The target is 4-hydroxy-2-oxoheptanedioate aldolase; the chain used here may be only one domain of it. The binder is a minibinder of 74 residues, folded as three helices. The two chains at the outset were:

Target sequence: MTTFDDREKAFENMFAHDQEMQFRIQARRNRLLGEWAAAKMGLTPEETDAYAKAVVQADFEEAGDEDVIRKLVGDMTQAGVEIDEAGVRTALEEQQVIARRHFIEAQ

Starting binder sequence: SEEEELKEAKRTLLKFLRELLKEPRKDGNEFAVKQGLKAREEVRKAKTIKEARKAASAFLKIYVFSQILKEERQ

In silico complex, binder last:
């Protein structure tokens, strides 16, 4: 027989599970976004891997995507790629869709 | 009552955060430990369940990202 305490703990565990899933999708999206930017900058496969990890780290401390977007705009501009915030936001949204699908298909 | 529901939610979330902190402490990840302790303080001060969950979720993000980055270094 399930007690009320068991139900409450089950609810909080589902909350934590849902939140963890959302953050794993977000990390996957940031990696994909970094790979997209690295391709535009002409980076090698090894440089691409390092850059994608750096994009995940850029989202580490803050809610929202603004730090990630600013990083990409800055890095890509310094590399001579013609890009603006709107272009990066569009790419971010596209990679969000891909990352979510990837997670769903892996279940 | 709503006040008792908030207290129980805080108790559950503080327990959850205490468990999450074990691995960053073992790993010597001082940043993650600091952020987890900050999240626990914010949970203690929360006036609504929504606020308490938001504080816990903020640290959960840091925990998940730290785990992913640790796995990639291996």
């Amino acid at each position: 027989m399930t007690t009320f305490d068991d139900r409450e703990k089950a609810f909080e565990n589902m909350f934590a599970h849902d939140q963890e899933m959302q953050f794993r999708i977000q990390a996957r999206r940031n990696r994909l976004l970094g790979e997209w930017a690295a391709a535009k900058m002409g980076l090698t496969p090894e440089e691409t891997d390092a850059y994608a990890k750096a994009v995940v780290q850029a989202d580490f401390e803050e809610a929202g995507d603004e730090d990630v977007i600013r990083k990409l705009v800055g890095d890509m501009t310094q590399a001579g790629v013609e890009i603006d915030e709107a272009g990066v936001r569009t790419a971010l949204e596209e990679q969000q869709v891909i990352a979510r699908r990837h997670f769903i298909e892996a279940q | 009552s709503e006040e008792e529901e908030l207290k129980e939610a805080k108790r559950t979330l503080l327990k959850f955060l205490r468990e999450l902190l074990k691995e960053p402490r073992k790993d010597g990840n001082e940043f993650a430990v600091k952020q987890g302790l900050k999240a626990r303080e914010e949970v203690r001060k929360a006036k609504t369940i929504k606020e308490a969950r938001k504080a816990a979720s903020a640290f959960l993000k840091i925990y998940v990202f730290s785990q992913i980055l640790k796995e990639e270094r291996q």

Nobody has measured binding for any of these designs: both the structures and the effects described below were computed by a structure prediction model.

The starting design lay across a mostly helical face of the target. Helix 3 of the binder supplied most of the contacts. Its Leu60, Val64 and Phe65 covered a greasy strip that included the target's Ala16, Phe23, Ala27, Val56 and Phe60. Around that strip the target is charged, and the binder answered with charges of its own: Lys61 formed a salt bridge with the target's Asp59, and Glu72, in the loop after helix 3, paired with Arg31. Helix 1 ran along one edge, where Thr12 touched the target's Glu12 and Phe16 touched Ala16. Helix 2 contributed a single residue, Phe31, which rested on the target's Phe60 and Glu61.

Each mutant below was built on the running best, meaning the highest-ranked design up to that point, and was compared with it.

## Arg53Tyr

Arg53 sits in helix 3 of the binder, and the first substitution exchanged it for tyrosine. The mutant was predicted to bind about as well as the starting design, which stayed the running best. Arg53 had lain against the target's Phe11 and Phe15. Tyr53 kept only Phe11, while the binder's Ser57 took up contact with Phe15 and its Leu13 with Phe11. An aromatic ring can rest on phenylalanine much as arginine's long chain does, which may be why little changed.

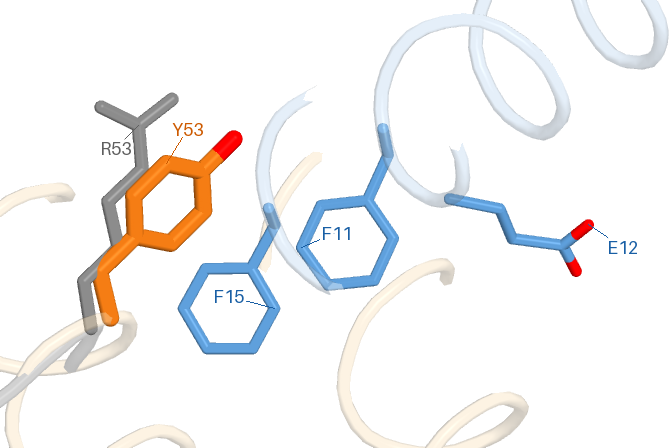
Close-up of Arg53Tyr, with the old side chain in gray, the new one in orange and the target's Phe11, Glu12 and Phe15 in blue. The close-ups each come from a single predicted structure, whose polar contacts are dashed; a bond that most other predictions lack is treated as absent in the text.

## Phe16Tyr

Phe16, in helix 1, became tyrosine. This mutant was a better predicted binder and became the new running best. Phe16 had packed against the target's Ala16. Tyr16 kept that contact and added a hydrogen bond to the target's Glu20. The likely benefit is that tyrosine retains the aromatic ring while its hydroxyl gives a polar partner to a charged neighbor.

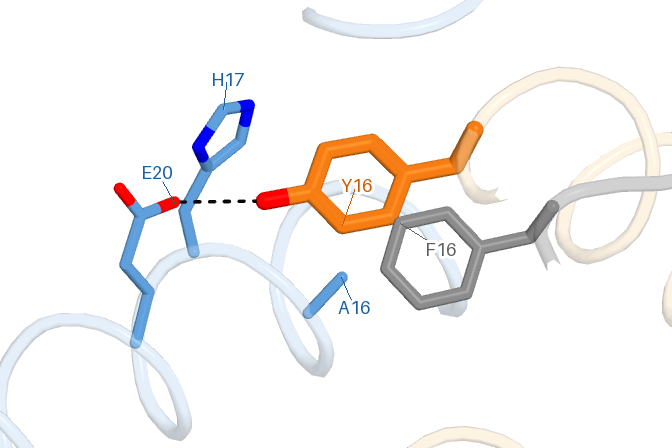
Close-up of Phe16Tyr beside the target's Ala16, His17 and Glu20.

## Glu71Trp

Near the end of helix 3, Glu71 was replaced by tryptophan. The substitution is expected to reduce affinity, and the running best was kept. Glu71 had made only marginal contact with the target's Arg24, and Trp71 found no lasting contact at all. Nearby, the binder's Leu69 gained contact with the target's Lys53, but Phe65 lost Phe23 and Glu72 lost its salt bridge with Arg31. Losing that pairing of opposite charges may account for part of the decline.

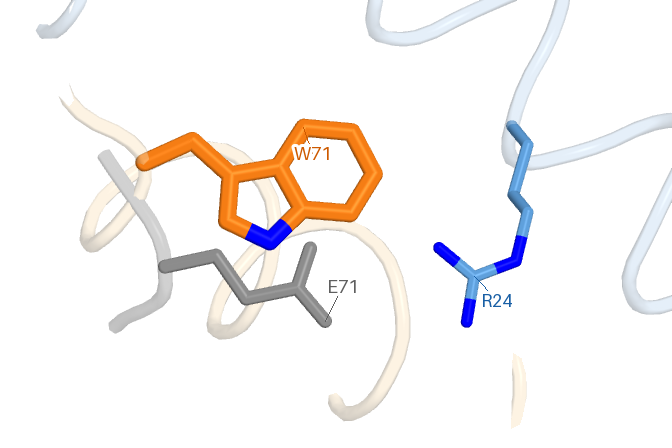
Close-up of Glu71Trp, with the target's Arg24 drawn.

## Ser66Trp

Ser66, also in helix 3, was exchanged for tryptophan. The result was a poorer predicted binder, so the running best did not change. Serine had just grazed the target's Phe60; tryptophan, despite its size, settled against nothing on the target. The binder's Leu69 did pick up the target's Lys53. The contacts do not say why the mutant fell behind, though a bulky side chain without a place to rest is a plausible burden.

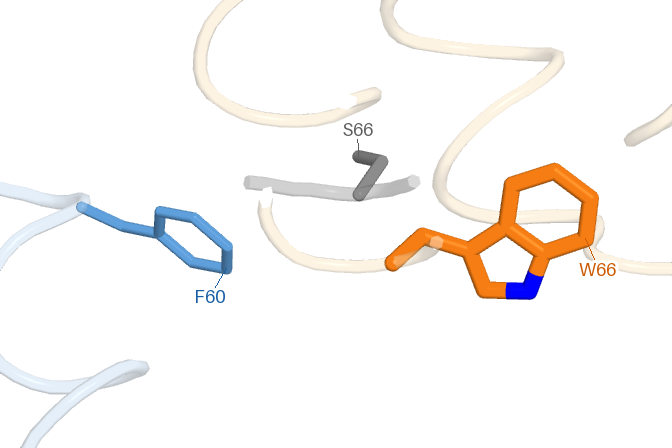
Close-up of Ser66Trp near the target's Phe60.

## Leu13Met

In helix 1, Leu13 became methionine. Affinity is expected to drop with this substitution, and the running best stood. Leu13 had only a slight contact with the target's Glu12. The model could not place Met13 reliably, so its contacts cannot be read. Methionine is more flexible than leucine, which may have contributed to that uncertainty, but the contacts offer no firm explanation for the outcome.

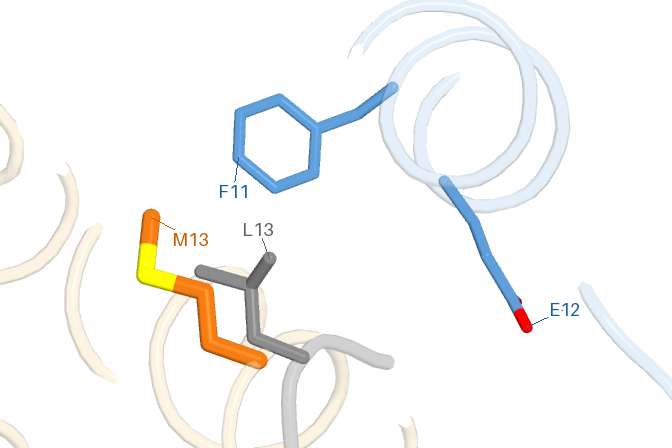
Close-up of Leu13Met, showing the target's Phe11 and Glu12.

## Phe65His

Phe65, in the middle of the helix 3 contact surface, was replaced by histidine. The mutant was a poorer predicted binder and was not carried forward. Phe65 had packed against six target residues: Phe23, Gln26, Ala27, Val56, Asp59 and Phe60. His65 packed against only Ala27, Val56 and Phe60, although it gained hydrogen bonds to Asn30 and Asp59, and the binder's Leu69 gained the target's Lys53. The new polar contacts apparently did not repay the loss of greasy packing by a smaller, more polar ring.

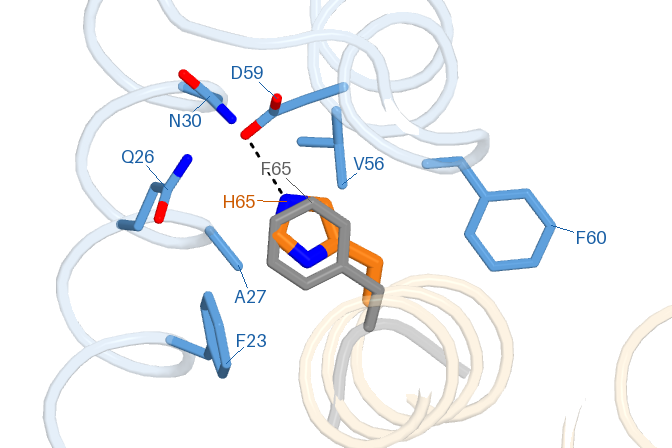
Close-up of Phe65His among the target's Phe23, Gln26, Ala27, Asn30, Val56, Asp59 and Phe60.

## Thr12His

Thr12 faces the target from helix 1, and here it became histidine. Predicted affinity was essentially unchanged, and the running best stayed in place. Threonine had touched the target's Glu12; the larger histidine reached both Glu8 and Glu12. It formed no hydrogen bond or salt bridge with either, so the extra reach may have been worth little.

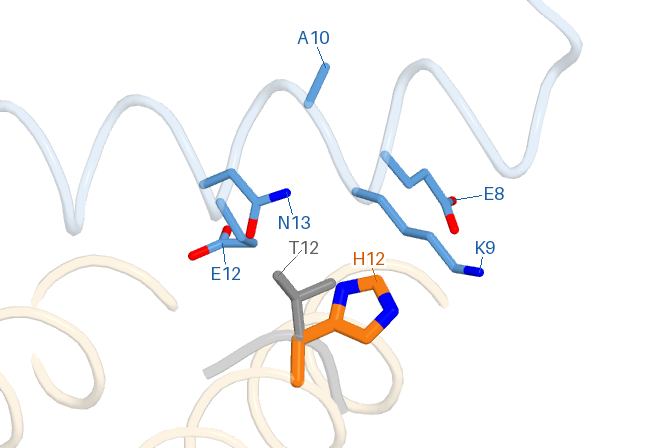
Close-up of Thr12His with the target's Glu8, Lys9, Ala10, Glu12 and Asn13.

## Phe31Ile

The substitution at Phe31, the one helix 2 residue at the interface, was isoleucine. It made no real difference to the prediction, and the running best was retained. In this comparison Phe31 rested on the target's Glu61, and Ile31 made no steady contact with the target. The binder's Leu69 gained the target's Lys53. Since the original contact could vanish without a predicted cost, it probably contributed little.

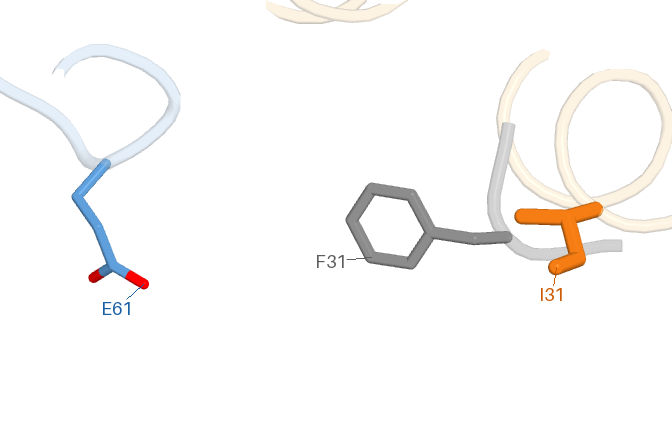
Close-up of Phe31Ile near the target's Glu61.

## Leu60Ile

Leu60, in helix 3, was changed to isoleucine, a side chain with the same atoms branched differently. This mutant was a far better predicted binder and became the new running best, now carrying both Tyr16 and Ile60. Leu60 had been packing against the target's Glu20 and Phe23; Ile60 packed against these and also Ala16 and Gln19. Near the start of helix 1, the binder's Glu5 came to rest on the target's Phe4, and its Glu8 on the target's Asp5 and Glu8. A better fit of the branched side chain is a reasonable inference, but these contacts do not fully explain so large a gain.

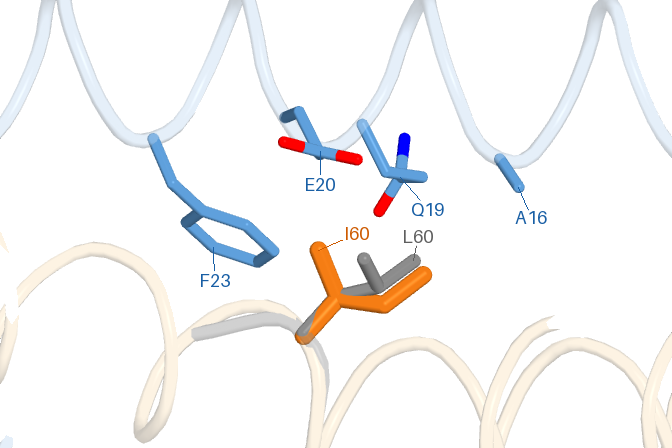
Close-up of Leu60Ile against the target's Ala16, Gln19, Glu20 and Phe23.

## Arg53Asp

Position 53 was revisited, this time with aspartate. The mutant was a far poorer predicted binder, and the running best was kept. In the running best, Arg53 formed a salt bridge with the target's Glu12 and packed against Phe15. Asp53 held on to Phe15 but lost the salt bridge, and the binder's Glu5 and Glu8 lost their contacts with the target's Phe4 and Asp5, respectively. Placing a negative charge where a positive one had met Glu12 probably hurt.

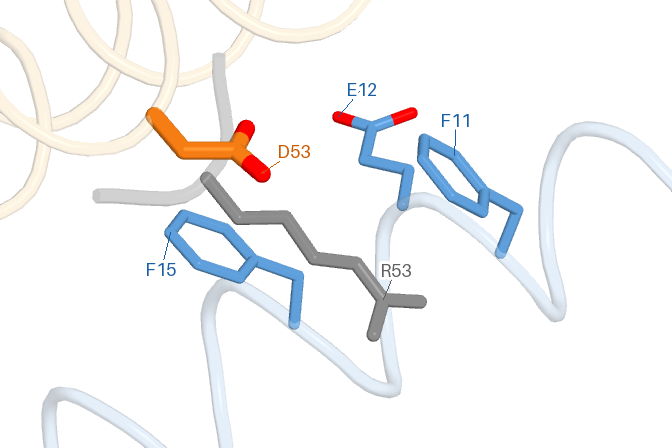
Close-up of Arg53Asp beside the target's Phe11, Glu12 and Phe15.

## Phe65Leu

Phe65 was next replaced by leucine. The substitution is expected to reduce affinity, and the running best was unchanged. Of the six target residues that Phe65 had covered, Leu65 packed against Phe60 alone. The binder's Leu69 also lost the target's Val56. Leucine is greasy but smaller than phenylalanine and has no ring, so it likely left much of this surface uncovered.

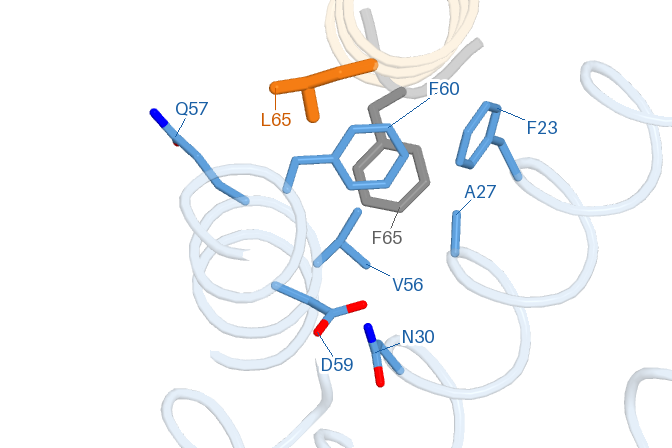
Close-up of Phe65Leu with the target's Phe23, Ala27, Asn30, Val56, Gln57, Asp59 and Phe60.

## Lys15Glu

Lys15, in helix 1, became glutamate, reversing its charge. The mutant was predicted to bind about equally well, and the running best remained. Neither side chain made steady contact with the target, and no other contact was seen to change. A position this far from the target would be expected to have little direct influence.

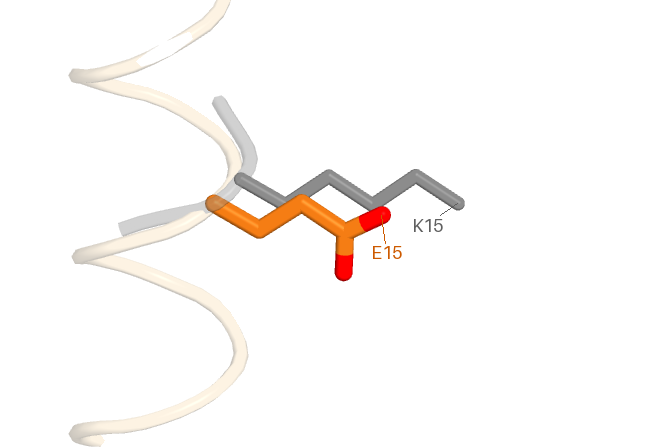
Close-up of Lys15Glu, where no target residue is close enough to be drawn.

## Ile62Lys

In helix 3, Ile62 was exchanged for lysine. This gave a poorer predicted binder, and the running best was retained. Ile62 had packed against the target's Phe60. Lys62 kept that contact and added a salt bridge with the target's Glu61, while Tyr16 of the binder lost its packing against Glu20. The new charge pair evidently was not enough; burying part of a charged side chain beside phenylalanine may carry a cost.

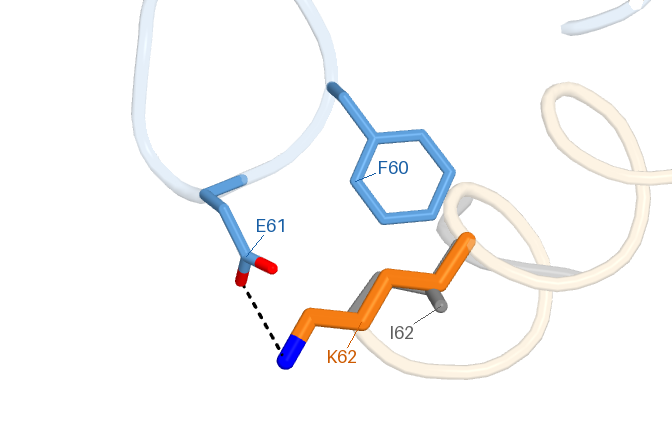
Close-up of Ile62Lys near the target's Phe60 and Glu61.

## Ala9Arg

Ala9, in helix 1, became arginine. Predicted affinity barely moved, and the running best was not replaced. Alanine already touched the target's Glu8 and Glu12; Arg9 kept both and formed a salt bridge with Glu12. Elsewhere, the binder's Ile49 gained contact with Glu12, while its Glu5 left Phe4 and moved close to the target's Glu8, a residue of like charge. That unfavorable approach may have offset the new salt bridge.

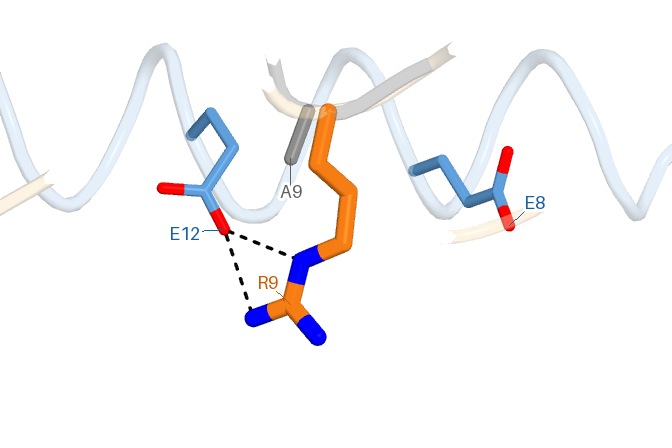
Close-up of Ala9Arg facing the target's Glu8 and Glu12.

## Phe65Val

Valine was the next residue placed at position 65. The mutant was a poorer predicted binder, and the running best carried on. As with leucine, packing shrank from six target residues to Phe60 alone. Valine is smaller still, and the simplest inference is that it cannot cover the surface that phenylalanine reaches.

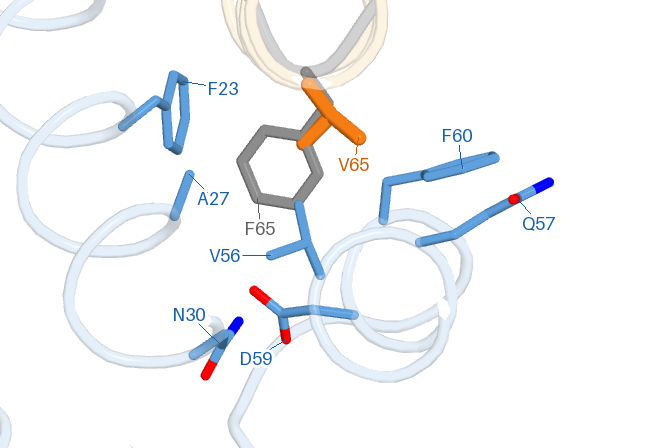
Close-up of Phe65Val with the target's Phe23, Ala27, Asn30, Val56, Gln57, Asp59 and Phe60.

## Glu72His

Glu72, in the loop after helix 3, was replaced by histidine. Affinity is expected to fall as a result, and the running best was kept. Glu72 had packed against the target's Arg31 and formed a salt bridge with it. Both contacts disappeared with His72, whose backbone instead made a hydrogen bond to the target's Lys53. Histidine lacks glutamate's negative charge, so it is a weaker match for arginine.

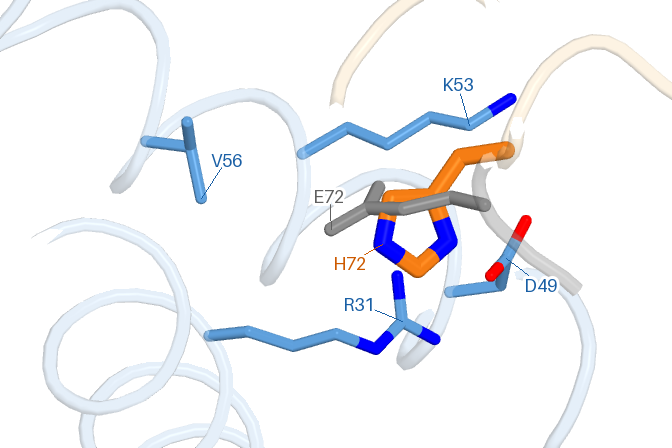
Close-up of Glu72His around the target's Arg31, Asp49, Lys53 and Val56.

## Glu5Val

Near the start of helix 1, Glu5 became valine. The prediction was about level with the running best, which stayed as it was. Glu5 had rested on the target's Phe4, and Val5 touched both Phe4 and Glu8. A greasy side chain suits Phe4 but offers nothing specific to a charged glutamate, which may be why the added contact brought no clear gain.

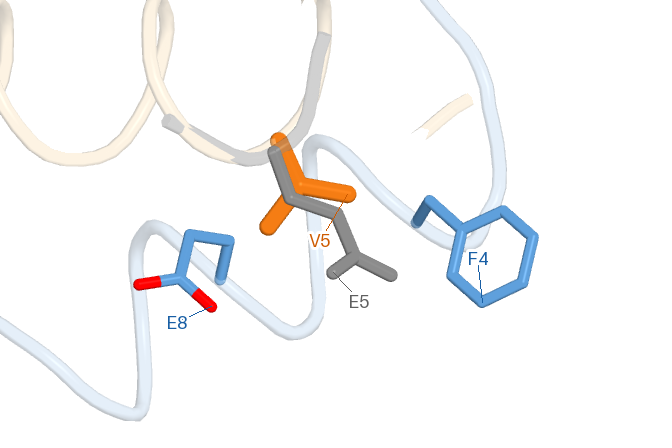
Close-up of Glu5Val by the target's Phe4 and Glu8.

## Arg53Thr

Threonine was then tried at position 53. The mutant was a far poorer predicted binder, and the running best held. Thr53 still packed against the target's Phe15, but the salt bridge with Glu12 was gone. Helix 1 contacts also rearranged: the binder's Arg11 formed a salt bridge with the target's Glu8, and Leu13 reached Phe15, while Glu5 lost Phe4 and the binder's Glu8 moved from Asp5 to Phe4. Threonine is short and uncharged, so it probably could not replace what arginine offered Glu12.

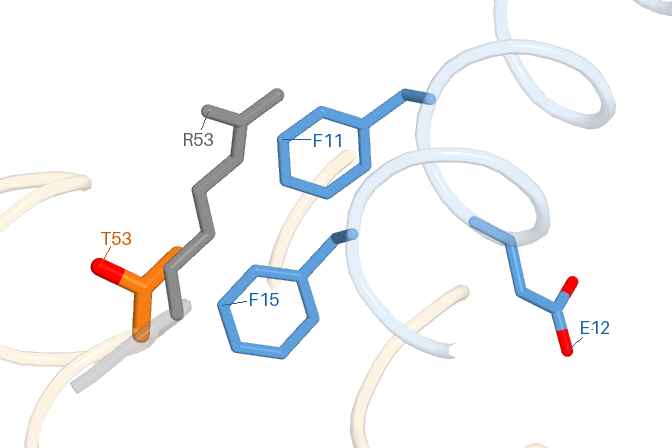
Close-up of Arg53Thr beside the target's Phe11, Glu12 and Phe15.

## Val64Asn

Val64, in helix 3, was changed to asparagine. Predicted affinity fell sharply, and the running best was kept. Val64 had packed against the target's Glu20, Phe23 and Arg24. The model did not settle on a reliable position for Asn64, so its contacts are unknown. A polar side chain beside Phe23 is a likely disadvantage, though that remains an inference.

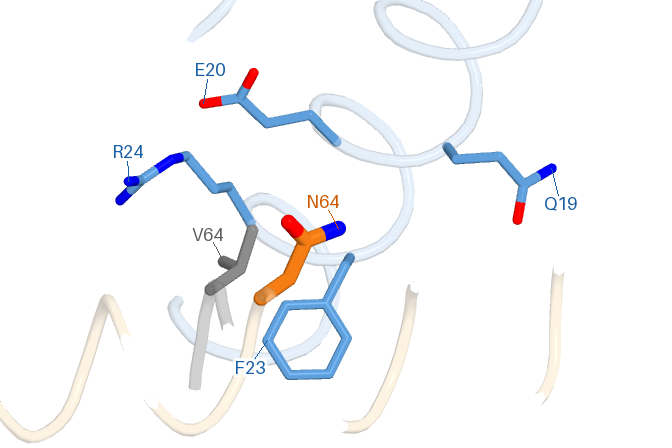
Close-up of Val64Asn near the target's Gln19, Glu20, Phe23 and Arg24.

## The final design and what the target wants

The overall best was the starting design with Phe16Tyr/Leu60Ile, and it was a far better predicted binder than the start.

Final binder sequence: SEEEELKEAKRTLLKYLRELLKEPRKDGNEFAVKQGLKAREEVRKAKTIKEARKAASAFIKIYVFSQILKEERQ

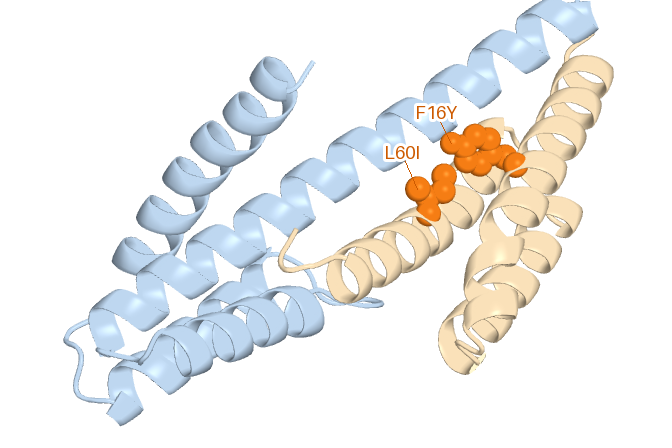
The whole final complex, with the target in pale blue, the binder in pale orange and the side chains that differ from the start as orange spheres.

The predictions favor a binder whose third helix covers the target's greasy strip and whose edges match the surrounding charges. Position 65 is the clearest case: phenylalanine spans Phe23, Ala27, Val56 and Phe60, and histidine, leucine and valine were all predicted to be worse. Position 60 favors isoleucine over leucine, position 64 valine over asparagine, and position 62 isoleucine over lysine, even though lysine found a charged partner.

At position 16, an aromatic ring with a hydroxyl is favored, since it can pack on Ala16 and hydrogen-bond to Glu20. Position 53 favors arginine, which can pair with Glu12. Aspartate and threonine were far worse there, while tyrosine was level with arginine, though only in the starting design, before Tyr16 and Ile60 were present. Position 72 favors a negative charge facing Arg31. Lys61, paired with Asp59 in both the starting and final designs, looks worth keeping, but no mutant tested it.

Some positions look permissive. Single substitutions at 5, 9, 12, 15 and 31 changed little, so added contacts there, even a salt bridge, should not be assumed to help. The predictions advise against shrinking Phe65, putting an acid or a short side chain at position 53 opposite Glu12, or placing polar groups against the greasy strip. They also give no support to tryptophan at positions 66 and 71, where it found no steady hold on the target.